# Antibody Fv substitutions against a STAS domain protein

The target was a STAS domain protein from Methanoregulaceae, possibly one domain of a longer chain. The binder, an antibody Fv, sat on a mostly helical site where a nonpolar patch adjoins charged residues.

Target sequence: MELQCENRGEIRVVRVSGRIDSSNADEFSRDIRRVITGGSRQLLLDFAGVPYINSAGLRAVLVAAKSLKMPGDRCVICGLSPEVKEIFELAGFMNILRTYPSVDDAITHW

Starting Fv: VH: EVQLLESGGGLVQPGGSLRLTCATSGFSISNFIMSWVRQAPGKGLEWVSSYSGSLDRTYYADSVKGRFTISRDNSKSTLSLHMNSLRAEDSALYFCAKLTFIPASEDSLTSWGQGTLVTVSS VL: DIQMTQSPSTLSASVGDRVTITCRASQSTDGPVAWYQQKPGKAPKLLIYTVNNLQSGVPSRFSGSGSGTEFTLTISSLQPDDFATYYCQHYSPRSFTFGQGTKVEIK

A model of the two together, with the target as the first chain:
């Protein structure tokens, strides 16, 4: 599991690649937290390279979303595969997270 | 506040049909997996069917596959279960449920209706 | 599909007892496991979500633990309100799997 970060204007785009499971969920948590504590207030998580995420990984996403709660803050998800989108739905995340098919779609509707 | 209210239960003969309806309020039904879970008298909980709103997909327990059809009407905020070819073993209290595993918000809490009773008897 | 086998089926206990209920998954799982309490004539009530997280409003005497194939619900000191049937549940997008239930009865 790897993260690649880039900026699109004020938006920090975090591209996630690989499975998020018990072997690396703590690392994923720490990496996402580091991006947020580094000052990013406009966060786009790109999950196009993520075939699976477990409960610990999902909680890391939730913590990130809740820490960006000030007016003007944003945490948006894109690129969910059908399988991962169903996991997000089962977790109850579709009500609290805005999702888009791709990075370009998310940025266009920012 | 989240509310789920089942209706449409009753007495029906074997081989008959019945339509259960779950009226929902306090959340957007399209954001959640909605489920029917049943409980026969004195027995445990048995999952029956689910509807994935984000993918428009339906899932069924093997015991009801081919006989039951789950559907959802977003505009009316309702979940339905059409039950055909009913058997004595389908007799149960049928719960409508919004089953989630992380309470991210009030809307995301797991919620159950009170159930509607289906009795299949000659 | 993952099957959940719950034990014991019935448990007799006194107020103040420590109670432990076990669920075994048919295979190792990273999936969420939940615990429910059900009283006669009522819908199930969520106690524990994602193995070990206490639902808001649930007393701290309830706790969950486990990983892989074995998961437990513990009541540290049984109270009169805790006599009920308890179910474990495994979530998957394509199905939901409940344990058979454990009835906790007064000794």

All structures and binding effects were computational judgments drawn from predicted interfaces, not measurements. Numbering is sequential along each chain.

## Trial 1: heavy-chain T100D + I102L

In CDR-H3, T100 rested on target G92, while I102 touched target F93 and hydrogen-bonded to A91 through the backbone. The variant was predicted to bind far more weakly. It could not be placed reliably, perhaps because aspartate brought charge against a nonpolar surface.

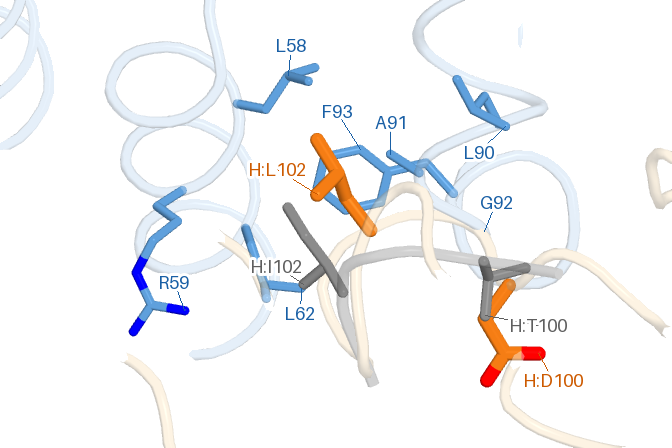
Heavy-chain T100D + I102L overlaid on the earlier pose near target A91, G92 and F93, with old side chains gray, new ones orange and target residues blue. In every panel, a dashed line is a polar contact in that particular model; some don't hold up in repeat predictions, and the text doesn't count them.

## Trial 2: heavy-chain N31Q + G53L

Heavy-chain N31 touched target M94 and hydrogen-bonded to N95; the heavy-chain G53 backbone bonded to target E89. Enlarging both was predicted to impair binding. No dependable pose emerged, so crowding is only a possible explanation.

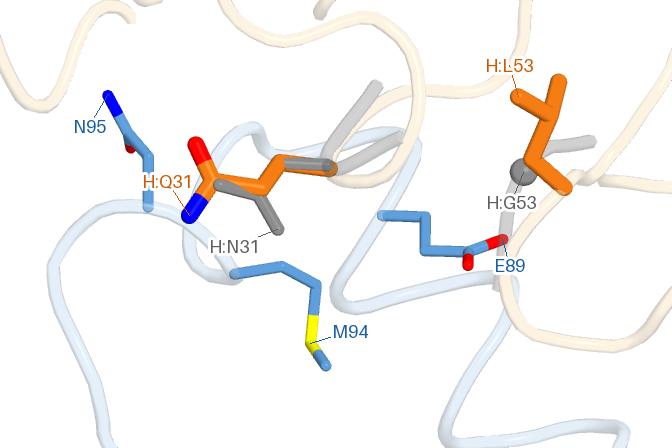
Heavy-chain N31Q + G53L with target E89, M94 and N95.

## Trial 3: heavy-chain N31D + light-chain F96Y

Heavy-chain N31 contacted target M94 and N95, and light-chain F96 lay against target L90. Predicted binding was essentially unchanged. The aspartate touched only N95 and the tyrosine stayed on L90; a new salt bridge from heavy-chain R57 to target E86 may have offset the losses.

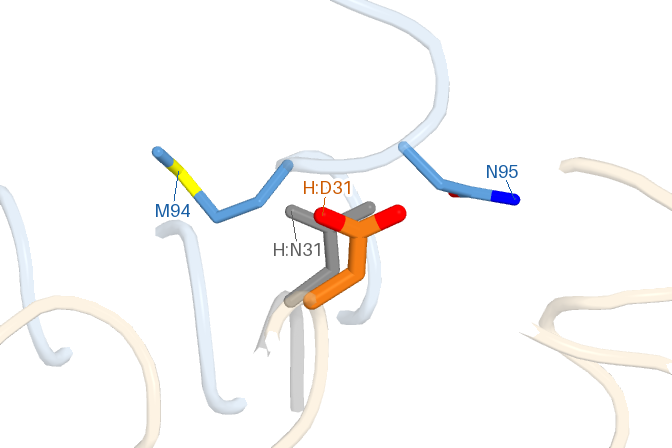
Heavy-chain N31D with target M94 and N95.

## Trial 4: heavy-chain G53A + I102L

Heavy-chain G53 bonded to target E89, and heavy-chain I102 met target A91 and F93. This pair was predicted to improve binding and replaced the starting design as the baseline. Both backbone bonds survived, and the leucine also reached target L58 and R59. Broader packing or a stiffer CDR-H2 may have helped, and the result cast suspicion on T100D in trial 1.

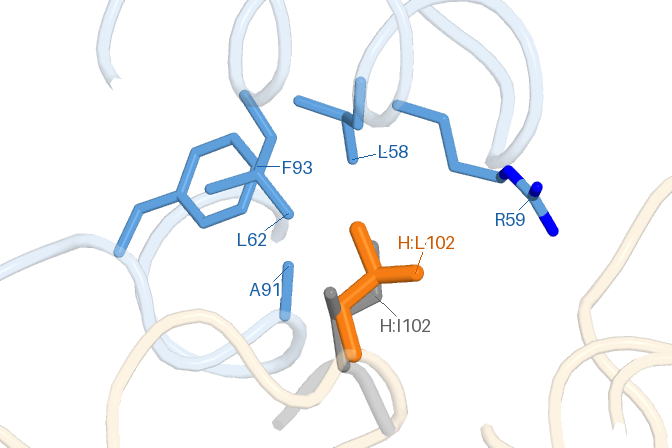
Heavy-chain I102L with target L58, R59, A91 and F93.

## Trial 5: heavy-chain F101A + S105V

Heavy-chain F101 nestled among target S55, L58, L90 and A91, while heavy-chain S105 hydrogen-bonded to target N95. The substitutions were predicted to diminish binding sharply. Alanine kept only a backbone bond to L90, and valine touched target I96 instead of N95. Losing the ring's nonpolar packing probably mattered, although it was not tested alone.

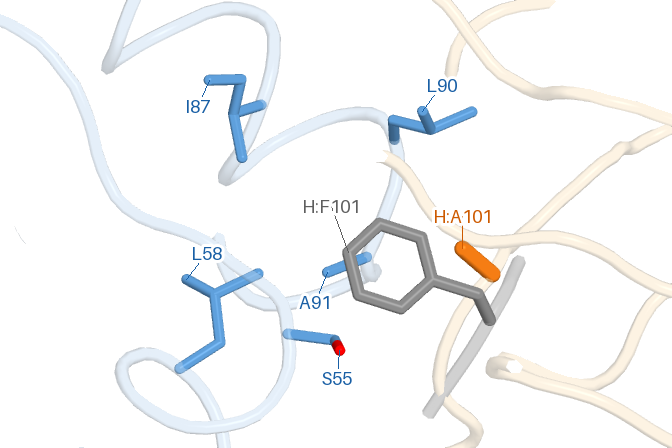
Heavy-chain F101A with target S55, L58, L90 and A91.

## Trial 6: heavy-chain F32R + light-chain D30N

Heavy-chain F32 covered target G92 and N95, and light-chain D30 hydrogen-bonded to target S22 and N54. Much weaker binding was predicted. The pose was too uncertain for contacts to explain why.

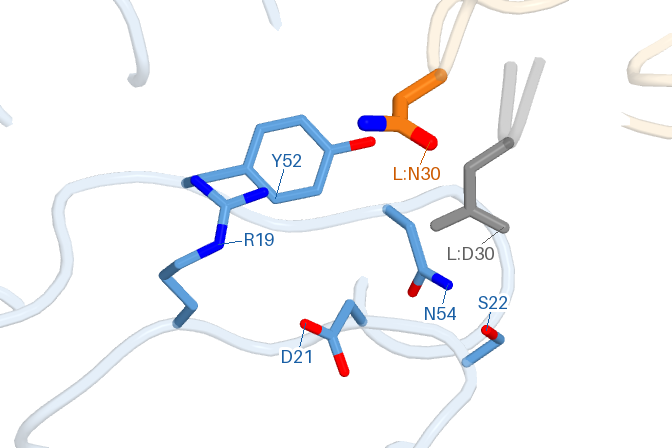
Light-chain D30N with target S22, Y52 and N54.

## Trial 7: heavy-chain L55T + light-chain V33I

Heavy-chain L55 lay against target P82 and E86, whereas light-chain V33 had no consistent target contact. The variant was predicted to bind more tightly and became the baseline. Threonine kept both contacts and hydrogen-bonded to E86, and heavy-chain R57 gained a salt bridge to target E83. A hydroxyl plausibly suited this acidic stretch, though the isoleucine could have contributed indirectly.

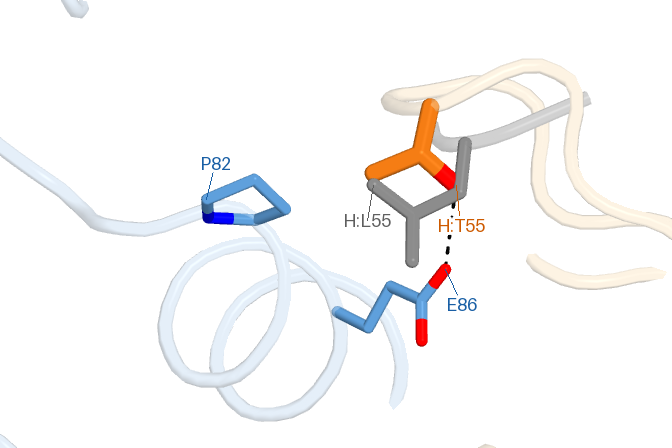
Heavy-chain L55T with target P82 and E86.

## Trial 8: heavy-chain S54G + S108D

Heavy-chain S54 hydrogen-bonded to target K85 and E89, and heavy-chain S108 to target G92 and N95. Replacing both was predicted to impair binding. Glycine retained only backbone bonds, and aspartate only the N95 bond, suggesting that one or both hydroxyls were useful.

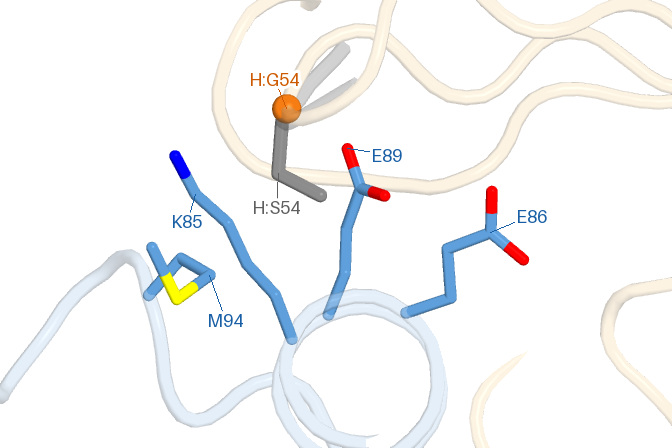
Heavy-chain S54G with target K85 and E89.

## Trial 9: light-chain G31A + T50E

Light-chain G31 lacked a stable target contact, and light-chain T50 hydrogen-bonded to target R59. Predicted binding stayed about level. Glutamate formed a salt bridge with R59 and bonded to target S55, gains perhaps cancelled by a lost backbone bond between heavy-chain L102 and target A91.

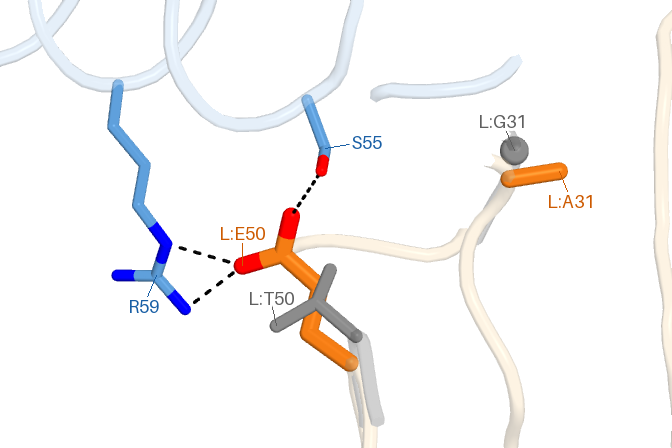
Light-chain G31A + T50E with target S55 and R59.

## Trial 10: heavy-chain F32Y + L102F

Heavy-chain F32 touched target N95, and heavy-chain L102 met target A91 and F93. The variant was predicted to bind about as well as the baseline. Tyrosine hydrogen-bonded to N95, while phenylalanine added target L58, R59 and L62 but lost the A91 backbone bond. Heavy-chain F101 gave up L58 and A91, so the neighboring rings may have competed for one surface.

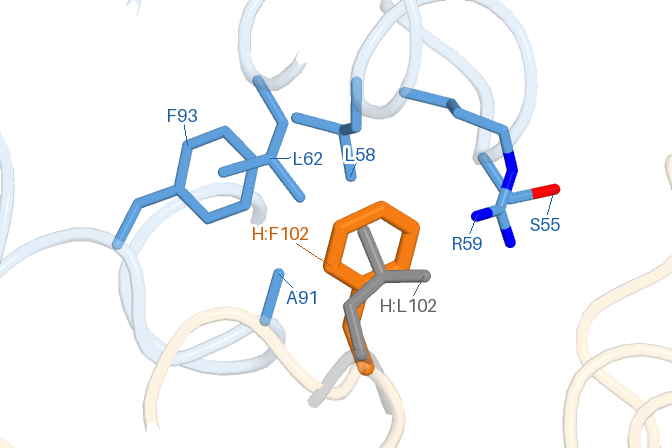
Heavy-chain L102F with target L58, R59, L62, A91 and F93.

## Trial 11: heavy-chain R57I + light-chain G31V

Heavy-chain R57 formed a salt bridge with target E83; light-chain G31 had no regular partner. Together the substitutions were predicted to diminish binding. Isoleucine only grazed target E86, and light-chain hydrogen bonds to target N54 and R59 disappeared, so losses on either chain could have been responsible.

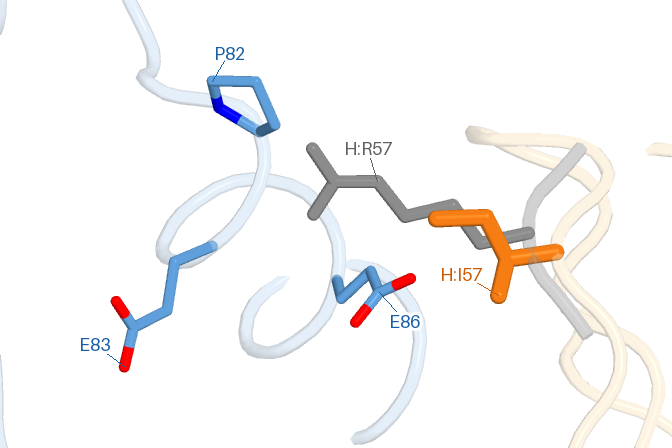
Heavy-chain R57I with target P82, E83 and E86.

## Trial 12: heavy-chain R57Y + T100V

Heavy-chain R57 paired with target E83, and heavy-chain T100 rested on target G92. This variant was predicted to bind more weakly. Tyrosine merely brushed target P82 and E86, as valine did target L90 to G92. Both arginine replacements removed the salt bridge, a plausible shared cause.

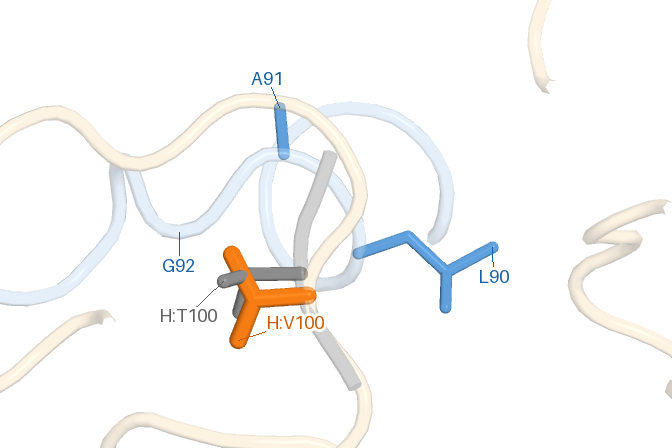
Heavy-chain T100V with target L90, A91 and G92.

## Trial 13: heavy-chain S52N + light-chain P93A

Heavy-chain S52 touched target E86 and hydrogen-bonded to E89, while light-chain P93 met target I87. The pair was predicted to impair binding severely. No reliable pose remained; asparagine may have fitted poorly, or removing proline may have loosened CDR-L3.

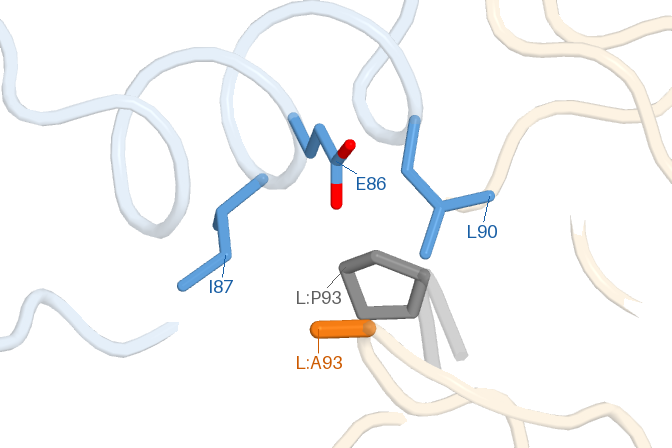
Light-chain P93A overlaid on the earlier pose near target E86, I87 and L90.

## Trial 14: light-chain P32D + V51T

Neither original residue touched the target consistently. The substitutions were predicted to boost binding and entered the baseline. Aspartate only skimmed target S55 and threonine made no lasting contact, so direct contacts explained little. The loops may have shifted: heavy-chain P103 gained packing against target L58 and R59, and heavy-chain N31 regained its bond to target N95, although other CDR-H3 contacts were lost.

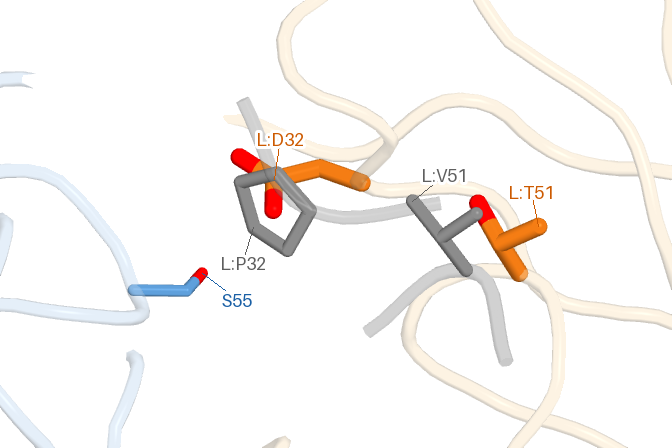
Light-chain P32D + V51T with target S55.

## Trial 15: heavy-chain I33K + S54K

Heavy-chain I33 lay against target E89 and L90, and the heavy-chain S54 hydroxyl bonded to E89. With two lysines, the Fv was predicted to bind far more weakly. Heavy-chain K33 formed a salt bridge with target E86, but this apparently could not repay the lost L90 packing and hydroxyl bond.

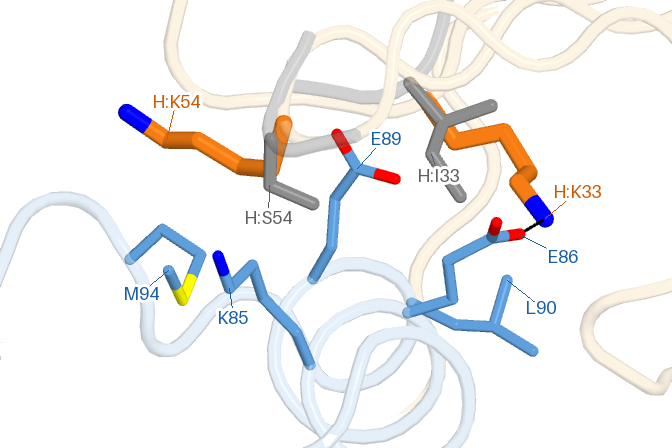
Heavy-chain I33K + S54K with target K85, E86, E89 and L90.

## Trial 16: heavy-chain N31L + S52K

Heavy-chain N31 and S52 hydrogen-bonded to target N95 and E89, respectively. Their replacement was predicted to diminish binding greatly. Lysine paired with target E86, but both hydrogen bonds vanished, along with the packing of heavy-chain P103. As in trial 13, a residue larger than serine may have fitted poorly.

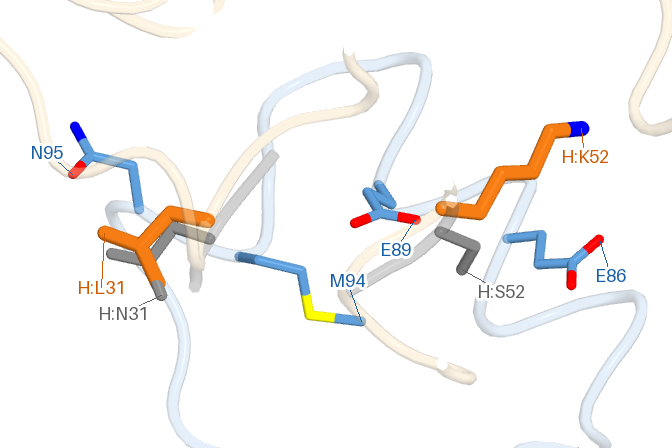
Heavy-chain N31L + S52K with target E86, E89, M94 and N95.

## Trial 17: heavy-chain P103L + light-chain F96Y

Heavy-chain P103 contacted target L58, R59 and F93, and light-chain F96 touched target L90. The variant was predicted to bind more weakly. Leucine kept only R59, while tyrosine stayed on L90. Since F96Y was part of a neutral pair in trial 3, losing proline's shape and packing was the likelier cause.

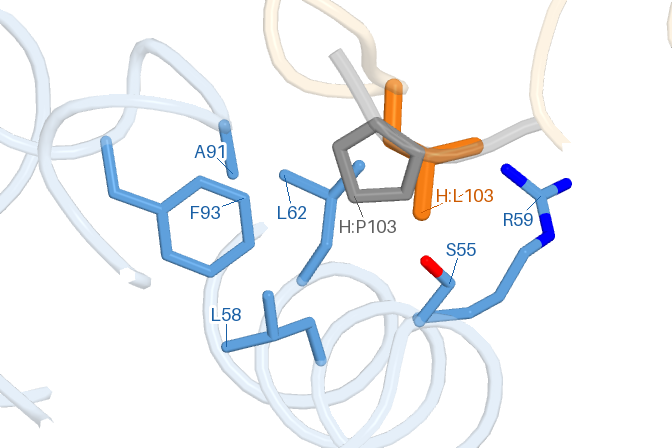
Heavy-chain P103L with target L58, R59 and F93.

## Final design and target preferences

The best design came from trial 14 and carried heavy-chain G53A + L55T + I102L and light-chain P32D + V33I + V51T. It was predicted to bind far more tightly than the start, with a confidently modelled interface.

Final Fv: VH: EVQLLESGGGLVQPGGSLRLTCATSGFSISNFIMSWVRQAPGKGLEWVSSYSASTDRTYYADSVKGRFTISRDNSKSTLSLHMNSLRAEDSALYFCAKLTFLPASEDSLTSWGQGTLVTVSS VL: DIQMTQSPSTLSASVGDRVTITCRASQSTDGDIAWYQQKPGKAPKLLIYTTNNLQSGVPSRFSGSGSGTEFTLTISSLQPDDFATYYCQHYSPRSFTFGQGTKVEIK

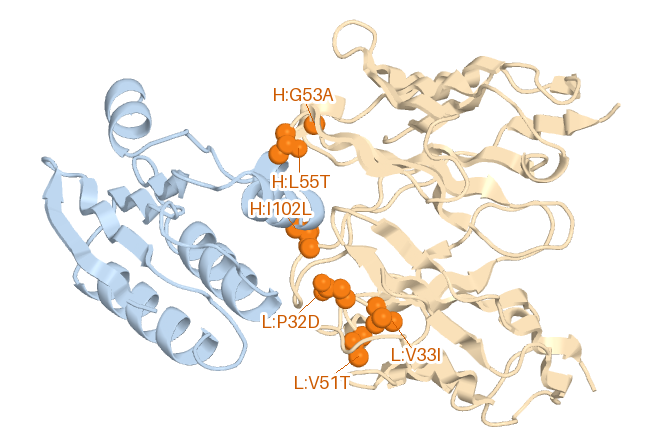
The final complex, with the target pale blue, the binder pale orange and side chains that differ from the start as orange spheres.

The predictions favored hydrogen-bond donors along the target's acidic helix: small hydroxyl residues at heavy-chain 52, 54 and 55, plus heavy-chain Y59, facing target E86 and E89. Heavy-chain R57 and E106 supplied complementary charges to target E83 and K66.

Around target L90 they favored nonpolar or aromatic side chains, namely heavy-chain I33 and F101 and light-chain Y91, P93 and F96. Heavy-chain P103 covered target L58, R59 and F93, while heavy-chain N31 and F32 engaged target N95.

Substitutions were paired, so individual preferences remain inferences. The predictions argued against charge at heavy-chain 32, 33 or 100, bulky residues at heavy-chain 52 to 54, and loss of heavy-chain R57, F101 or P103. They favored preserving close packing and hydrogen bonds over trading them for new salt bridges.